# A helical minibinder on UPF0311 protein KKE02_02990

The surface that the binder covers on UPF0311 protein KKE02_02990, from Alphaproteobacteria, consists of several strands, their connecting loops and a short helix. It mixes nonpolar side chains and glycines with charged residues, including several arginines.

Target sequence: MTTETTPFLIFECSIGKPVSLGDAGQGARRMIPITGGTFTGEIAGRILGDGADWQFVLPDGTIELSAHYILETEDGARIEVNSDGLRAGAPEVLEALARGESLSPDQYYFRTAMRFRTGAAKYAHLNRQLYVARGARAPAGVRLEVFRVL

The starting binder has 93 residues: GNEKMKKIIKRLMENVAENPDDDDFWEYLQEALYMYANRAKTKEEFAEIMKDLIEIFEEVIKEGGSEELKEFFEEELKQLKENFKKREKRLKQ

Folding the sequences together gives this model.
């Protein structure tokens, strides 16, 4: 089992300030608003500002992510996204910030399993495939490279 | 060590005060505060960590903090204290 080597899509997600919900069990619970953005690649369009990433912050700094949001294609189709994953390597990131260094995507692990759902016939093939994404820090948000699982 | 974590937290607080629209720094500050507080195994260790965090916050505010940082920090301290009480109760059982 492999993935494509070139991204199927690239997301530029805008996010808002975290909302703390306290320690709901296994870690600090927080919600990260998804406030908009764009996506490009084999399909292009906008990320709608009604979504959120529901997270746990674990004591070692690992982040468990569960994001749910909507894409709108340039031709007006709507696509639901469900994305679950991990962001790990927080101690190394925190040390880099202490040294005054810029963050590199190579300094942390940010990966999600991603699914799409749509009623639009033109994009129905999305309903029958799985995807993975590599995440990276971007100005005021998150960049995701989305790869088709072959 | 504790001194490394205190320096990291101070830098992150400075970053959010200077760049409140860069939401990654808010996330990293929250992570660092949680990690540092969870090092405490005893009431005495927790009290020292809370003292450290308050001292860092006061230093940052004196040099140009923000109302956003103040509101965030107060809420996070409340959450950290509540979490410690739950951990402490579990440890005694």

Binder helix 2 lies across the middle of this surface. Helix 1 meets the target helix around Leu94, while helix 4 reaches target residues 20 to 23. All structures and binding effects here are computed, not measured, and could be mistaken. Each design is made from the running best and compared with it, and every substitution is in the binder.

## Along helix 2

Asp24→Met with Glu27→Ala has a positive binding outlook in the prediction. Binder Asp24 forms a salt bridge with target Arg137, whereas methionine packs against target Ile15, Gly141 and Val142. Binder Ala27 gives up the glutamate's salt bridge with target Arg87 and its packing on Arg30 and Ile32, but keeps the backbone hydrogen bond to Arg30. Burying nonpolar surface may be worth more here than two ion pairs, which must compete with water, though neither substitution is tested alone. Both are carried forward.

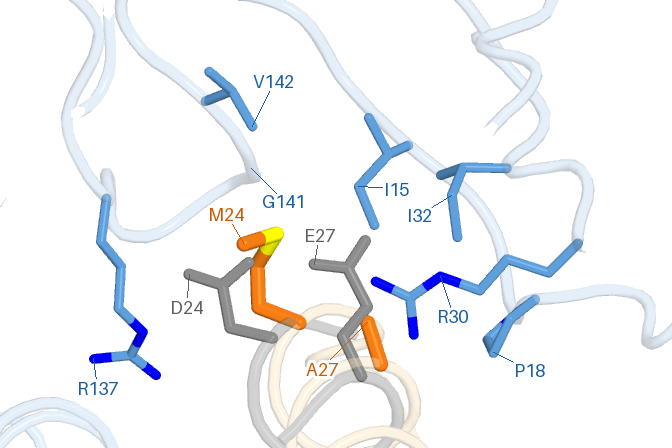
Asp24→Met and Glu27→Ala near target Ile15, Arg30, Arg137 and Val142, with old side chains gray, new ones orange and target residues blue. In every panel, a dashed line is a polar contact in that particular model; the text goes by what most predictions agree on, which may be fewer bonds.

Tyr28→Asn is predicted to bind more loosely than the running best. The binder's tyrosine rests on target Leu94, Leu97 and Arg137, which asparagine hardly reaches. A short polar amide is presumably a poor replacement for a ring that covers leucines. Tyr28 stays.

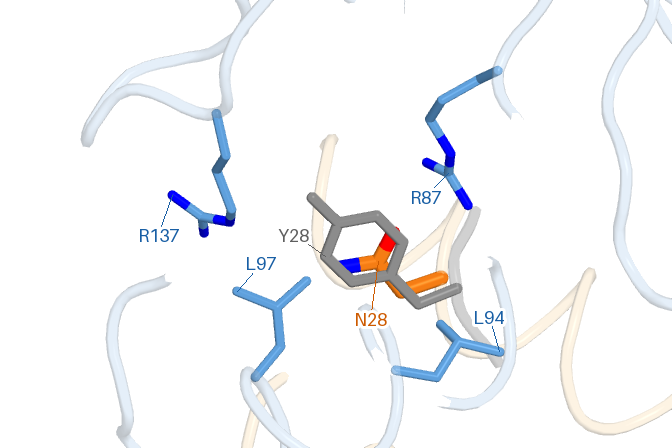
Tyr28→Asn beside target Leu94, Leu97 and Arg137.

For Asp23→Gly with Met35→Val, the short version is that predicted binding does not change. Binder Asp23 packs against target Ile15, Gly16 and Lys17, and glycine only grazes that stretch. Binder Met35 spans target Asp60, Gly61, Pro91 and Leu94, while the shorter valine just brushes the 58–61 segment. Neither substitution is kept.

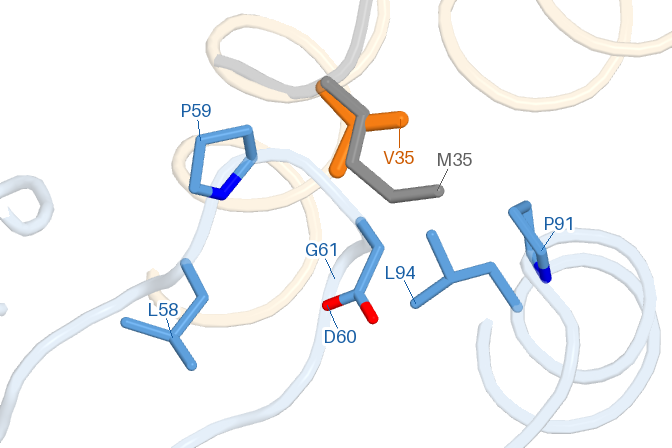
Met35→Val near target Asp60, Gly61, Pro91 and Leu94.

With Met35→Val alone, the predicted grip on the target neither tightens nor loosens. Valine again falls short of target Pro91, as do binder Met5 and Ile8 in this model. These contacts appear dispensable in this setting, and comparison with the previous design suggests that glycine at binder position 23 is also roughly neutral. Met35 remains.

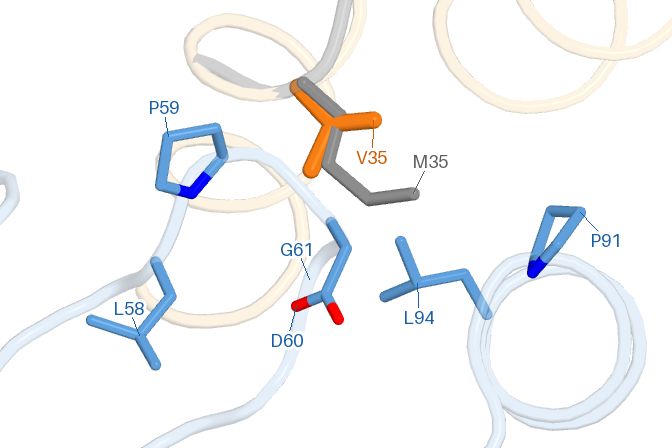
Met35→Val with the target's 58–61 segment, Pro91 and Leu94.

## Helix 1 and the start of helix 2

The outlook for Ile8→Lys with Ala27→Asp is strongly negative for predicted binding. In the running best, binder Ile8 packs on target Pro91, Leu94 and Glu95, and binder Ala27 hydrogen-bonds through its backbone to target Arg30. The variant cannot be placed on the target with confidence, so there are no new contacts to read. Both substitutions put charge where a nonpolar side chain meets the target, and either could be responsible. Both are dropped.

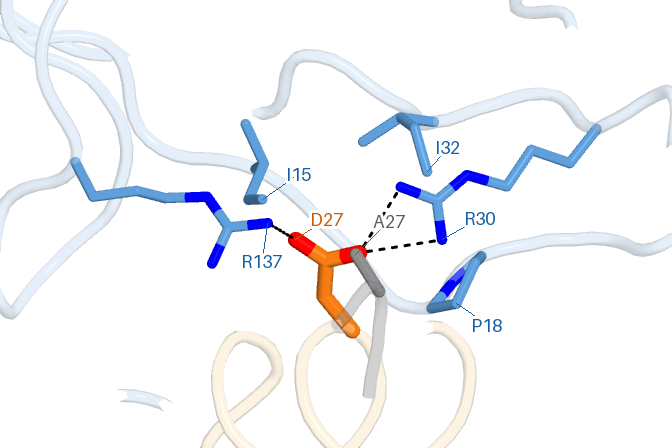
Ala27→Asp near target Ile15, Pro18, Arg30 and Ile32.

Asp22→Thr with Phe25→Trp is predicted to be indistinguishable from the running best. Binder position 22, in the loop before helix 2, trades a salt bridge with target Arg137 for packing on Pro139. The larger ring at binder position 25 keeps target Ala98 and adds Leu97. Whether these effects are small or cancel is unclear, and the pair is not retained.

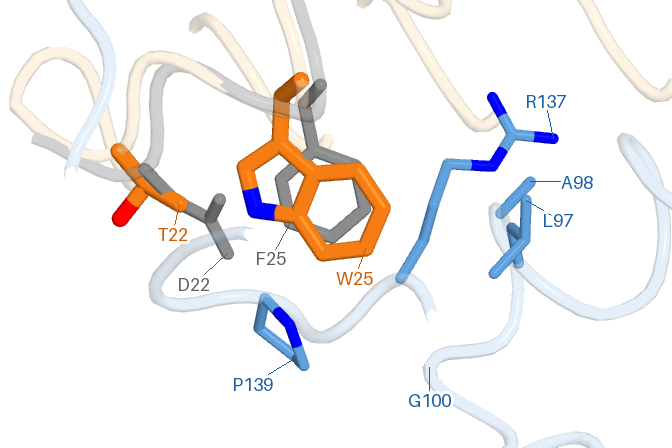
Asp22→Thr and Phe25→Trp with target Leu97, Ala98, Arg137 and Pro139.

Lys4→Ser, in short, leaves the computed binding about the same. The binder's lysine pairs with target Glu92, while serine makes no lasting contact. An ion pair at the rim, readily replaced by water, seems to contribute little. Lys4 stays.

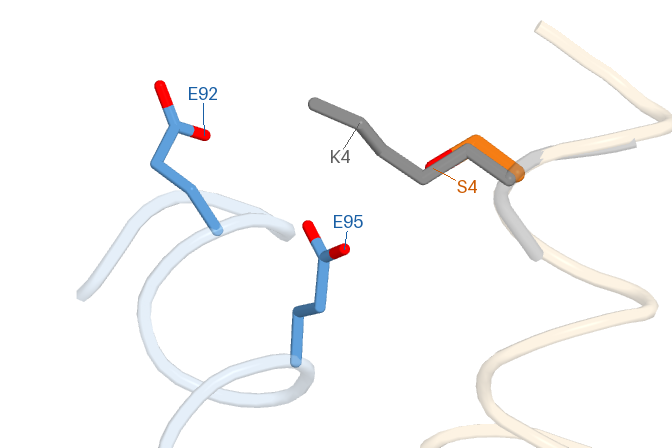
Lys4→Ser opposite target Glu92 and Glu95.

Asp22→Asn with Asp23→Ala is predicted to tighten the grip. Binder Asn22 gives up the salt bridge with target Arg137 and lightly touches Pro139. Binder Ala23 still packs on target Ile15 and Gly16 but no longer on Lys17. Removing two carboxylates may lower the cost of shedding water as this end of the helix meets the target, although the shares cannot be separated. This design becomes the running best.

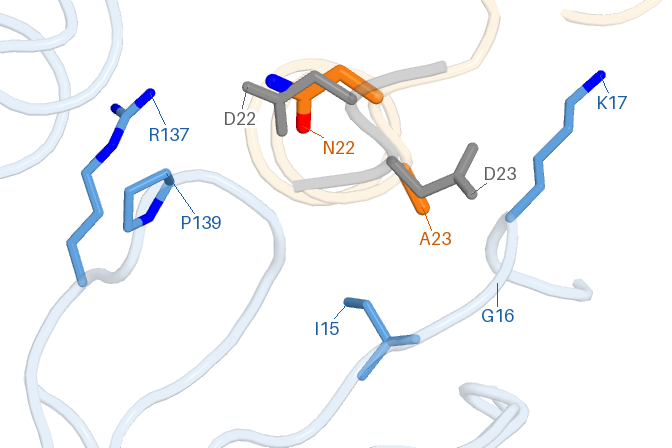
Asp22→Asn and Asp23→Ala near target Ile15, Gly16, Lys17, Arg137 and Pro139.

The predicted binding outlook for Lys4→Arg is neutral. In the new running best, binder Lys4 touches target Pro91 and pairs with Glu95. Arginine preserves that salt bridge and leans on Glu92 instead of Pro91. As with serine, the position appears forgiving, and lysine is retained.

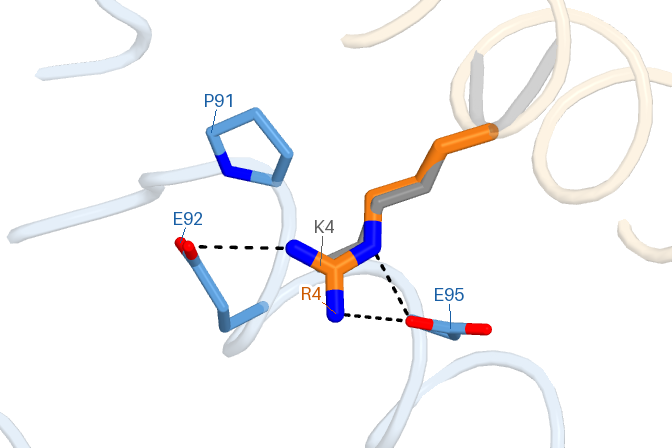
Lys4→Arg with target Pro91, Glu92 and Glu95.

## The two flanks of helix 2

Trp26→Gln is expected to bind about as well as the running best. Both side chains lie against target Lys17 and Pro18, so the large indole ring does not seem necessary for this contact. The substitution is not carried forward.

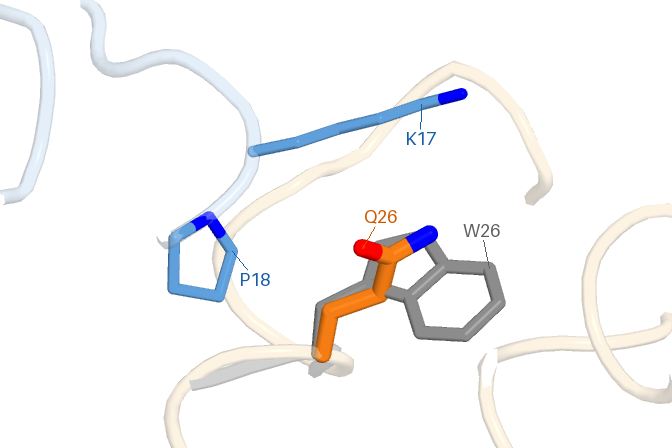
Trp26→Gln against target Lys17 and Pro18.

For Arg11→Lys with Gly65→Val, the computed result is no change in binding. Binder Arg11, on helix 1, packs on target Ala98 and Arg99, while lysine keeps its positive charge and touches only Ala98. Binder position 65 lies in a loop and has no stable target contact as either residue. Neither substitution is kept.

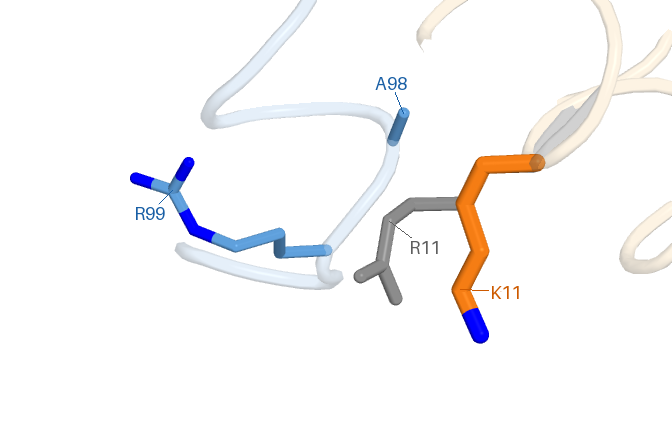
Arg11→Lys beside target Ala98 and Arg99.

With Trp26→Met, the modelled grip tightens. Methionine touches the same target Lys17 and Pro18, so its own partners do not explain the gain. Around it, however, binder Phe72 now packs on target Pro18, binder Gln79 on target Ser20, and binder Tyr34 on target Asp23, while binder Lys86 loses a hydrogen bond. A flexible, nonpolar chain may let helix 4 settle closer than bulky tryptophan does, while suiting the proline better than polar glutamine. Met26 joins the running best.

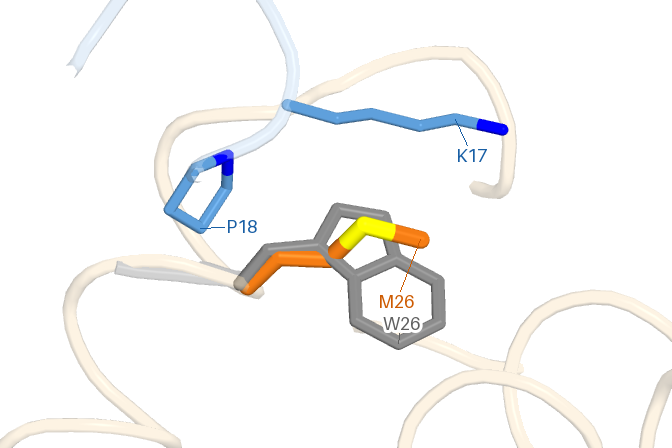
Trp26→Met against target Lys17 and Pro18.

Tyr28→Phe has a neutral outlook for predicted binding. Phenylalanine keeps the contact with target Leu97 and adds one with Arg137. Set beside the asparagine result, this suggests that the ring matters and the hydroxyl does not. With no clear gain, Tyr28 remains.

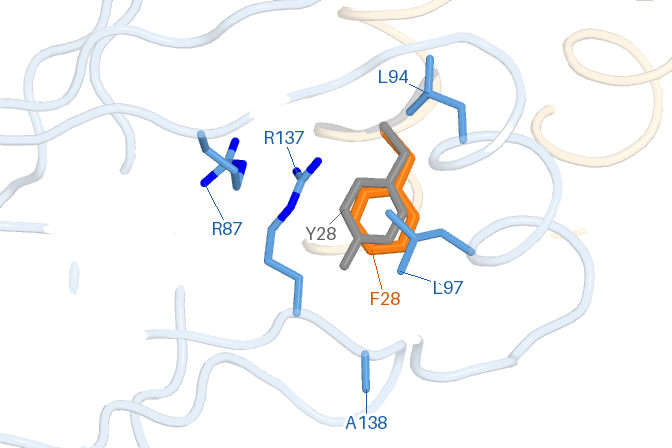
Tyr28→Phe near target Leu94, Leu97 and Arg137.

Ile8→Val with Met26→Tyr is predicted to be a looser binder than the running best. Binder Val8, one carbon smaller, keeps target Leu94 and Glu95 but loses Pro91. Binder Tyr26 still meets target Lys17 and Pro18, yet two contacts that came with methionine disappear: binder Phe72 with target Pro18, and binder Tyr34 with target Asp23. That fits the idea that a ring at position 26 gets in the way, but valine may share the blame. Both are discarded.

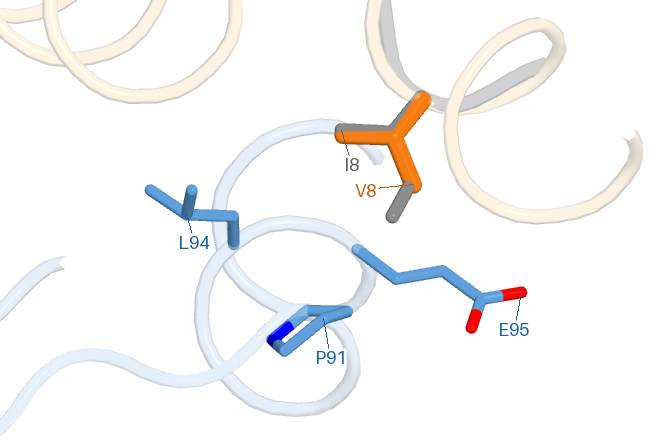
Ile8→Val with target Pro91, Leu94 and Glu95.

Arg11→Lys with Tyr28→Asn, put briefly, is predicted to bind much worse. Binder Lys11 loses touch with target Ala98. Binder Asn28 leaves target Leu97 and hydrogen-bonds to Arg137 and the backbone of Ala98, while binder Ile8 comes off target Pro91 and Leu94. The new hydrogen bonds apparently cannot replace the nonpolar packing. Earlier designs point to asparagine as the likelier cause, though the larger drop could reflect the pairing or the changed background. The running best stands.

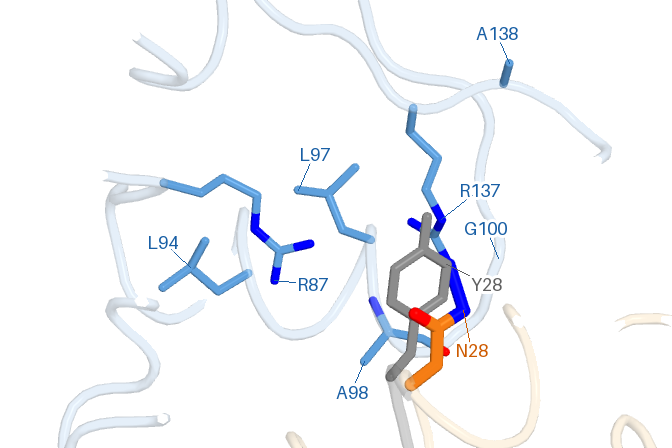
Tyr28→Asn among target Leu94, Leu97, Ala98 and Arg137.

## Helices 2 and 4 over the strands and loops

Met35→Phe with Glu76→Tyr is expected to loosen the grip greatly. Binder Phe35 keeps only target Asp60, losing the methionine's contacts with Gly61 and Pro91. On helix 4, binder Tyr76 merely skims target Ser20 and Ala28, and the glutamate's hydrogen bond to Ser20 is gone. Since valine is tolerated at position 35, lost packing alone is an unlikely explanation. A rigid ring may fit poorly there, the hydrogen bond may matter, or both. Neither is kept.

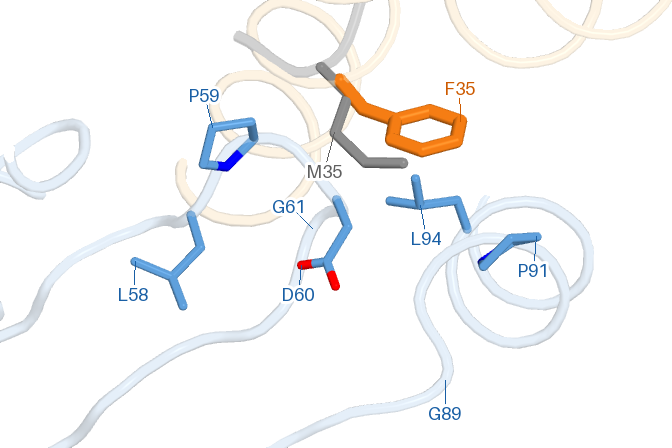
Met35→Phe near target Asp60, Gly61 and Pro91.

For Phe25→Val with Gln30→Leu, the predicted binding outlook is sharply negative. Binder position 25 has only a glancing contact either way, with target Leu97 before and Arg137 after. Binder Leu30 still packs on target Pro18 but cannot make the glutamine's hydrogen bonds to target Ser20 and Arg30. Binder Glu76 and Gln79 also lose hold of Ser20. Disruption of this polar network is a plausible cause, although removing Phe25 could also disturb the binder's own packing. The pair is dropped.

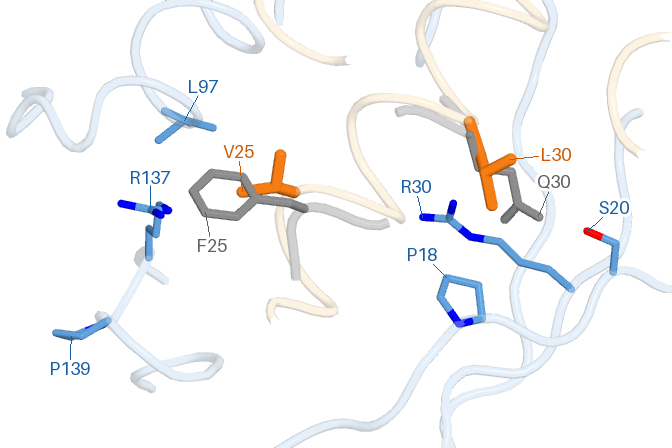
Phe25→Val and Gln30→Leu with target Pro18, Ser20, Arg30, Leu97 and Arg137.

Ala23→Leu is predicted to bind less tightly than the running best. Leucine adds target Lys17 to the alanine's contacts with Ile15 and Gly16, but binder Gln30 and Phe72 both lose contact with target Pro18. The extra bulk may prop the binder away from this stretch. Ala23 stays.

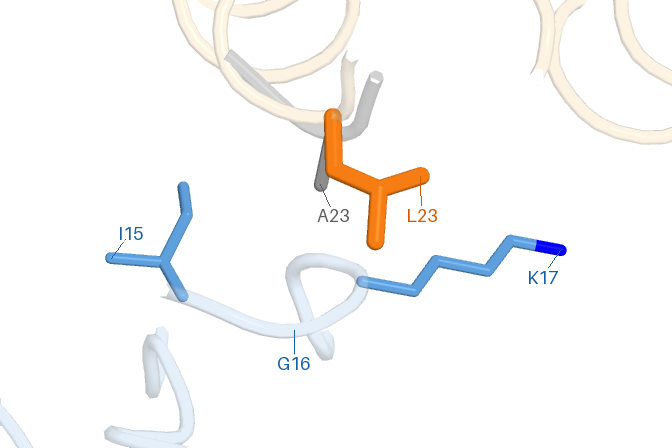
Ala23→Leu against target Ile15, Gly16 and Lys17.

## The interface as a whole

The best design overall carries Asp22→Asn, Asp23→Ala, Asp24→Met, Trp26→Met and Glu27→Ala. It is predicted to bind far better than the starting design, and its interface is modelled with confidence.

Final sequence: GNEKMKKIIKRLMENVAENPDNAMFMAYLQEALYMYANRAKTKEEFAEIMKDLIEIFEEVIKEGGSEELKEFFEEELKQLKENFKKREKRLKQ

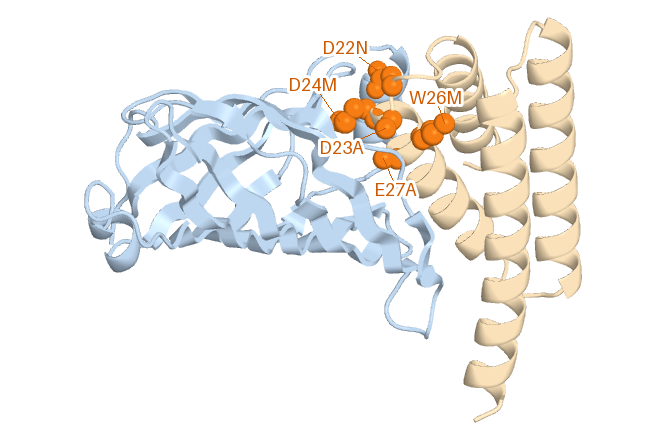
The final complex, with the target pale blue, the binder pale orange and side chains that differ from the start as orange spheres.

The predictions favor an uncharged, largely nonpolar face at the start of binder helix 2. That means asparagine at 22, a small alanine at 23 against target Ile15 and Gly16, methionine at 24 reaching target Ile15 and Val142, and alanine at 27, with the caveat that these arrive in pairs. At binder position 26, methionine is preferred against target Lys17 and Pro18. At 28, either tyrosine or phenylalanine can cover target Leu97.

They also favor keeping binder Ile8 on the target helix, and binder Gln30 and Glu76 as hydrogen-bond partners for target Ser20, though these positions are only changed in pairs. Binder Glu31, paired with target Arg30 and Arg87, and binder Tyr34, lying across target Ala28 and Val57 to Pro59, make extensive contacts but are never varied. Binder position 4 is tolerant, and 35 accepts methionine or valine.

The clearest things to avoid in these models are leucine at binder position 23 and asparagine at 28. Paired substitutions also caution against charge at 8 and 27, rings at 35 and 76, and valine at 25 with leucine at 30.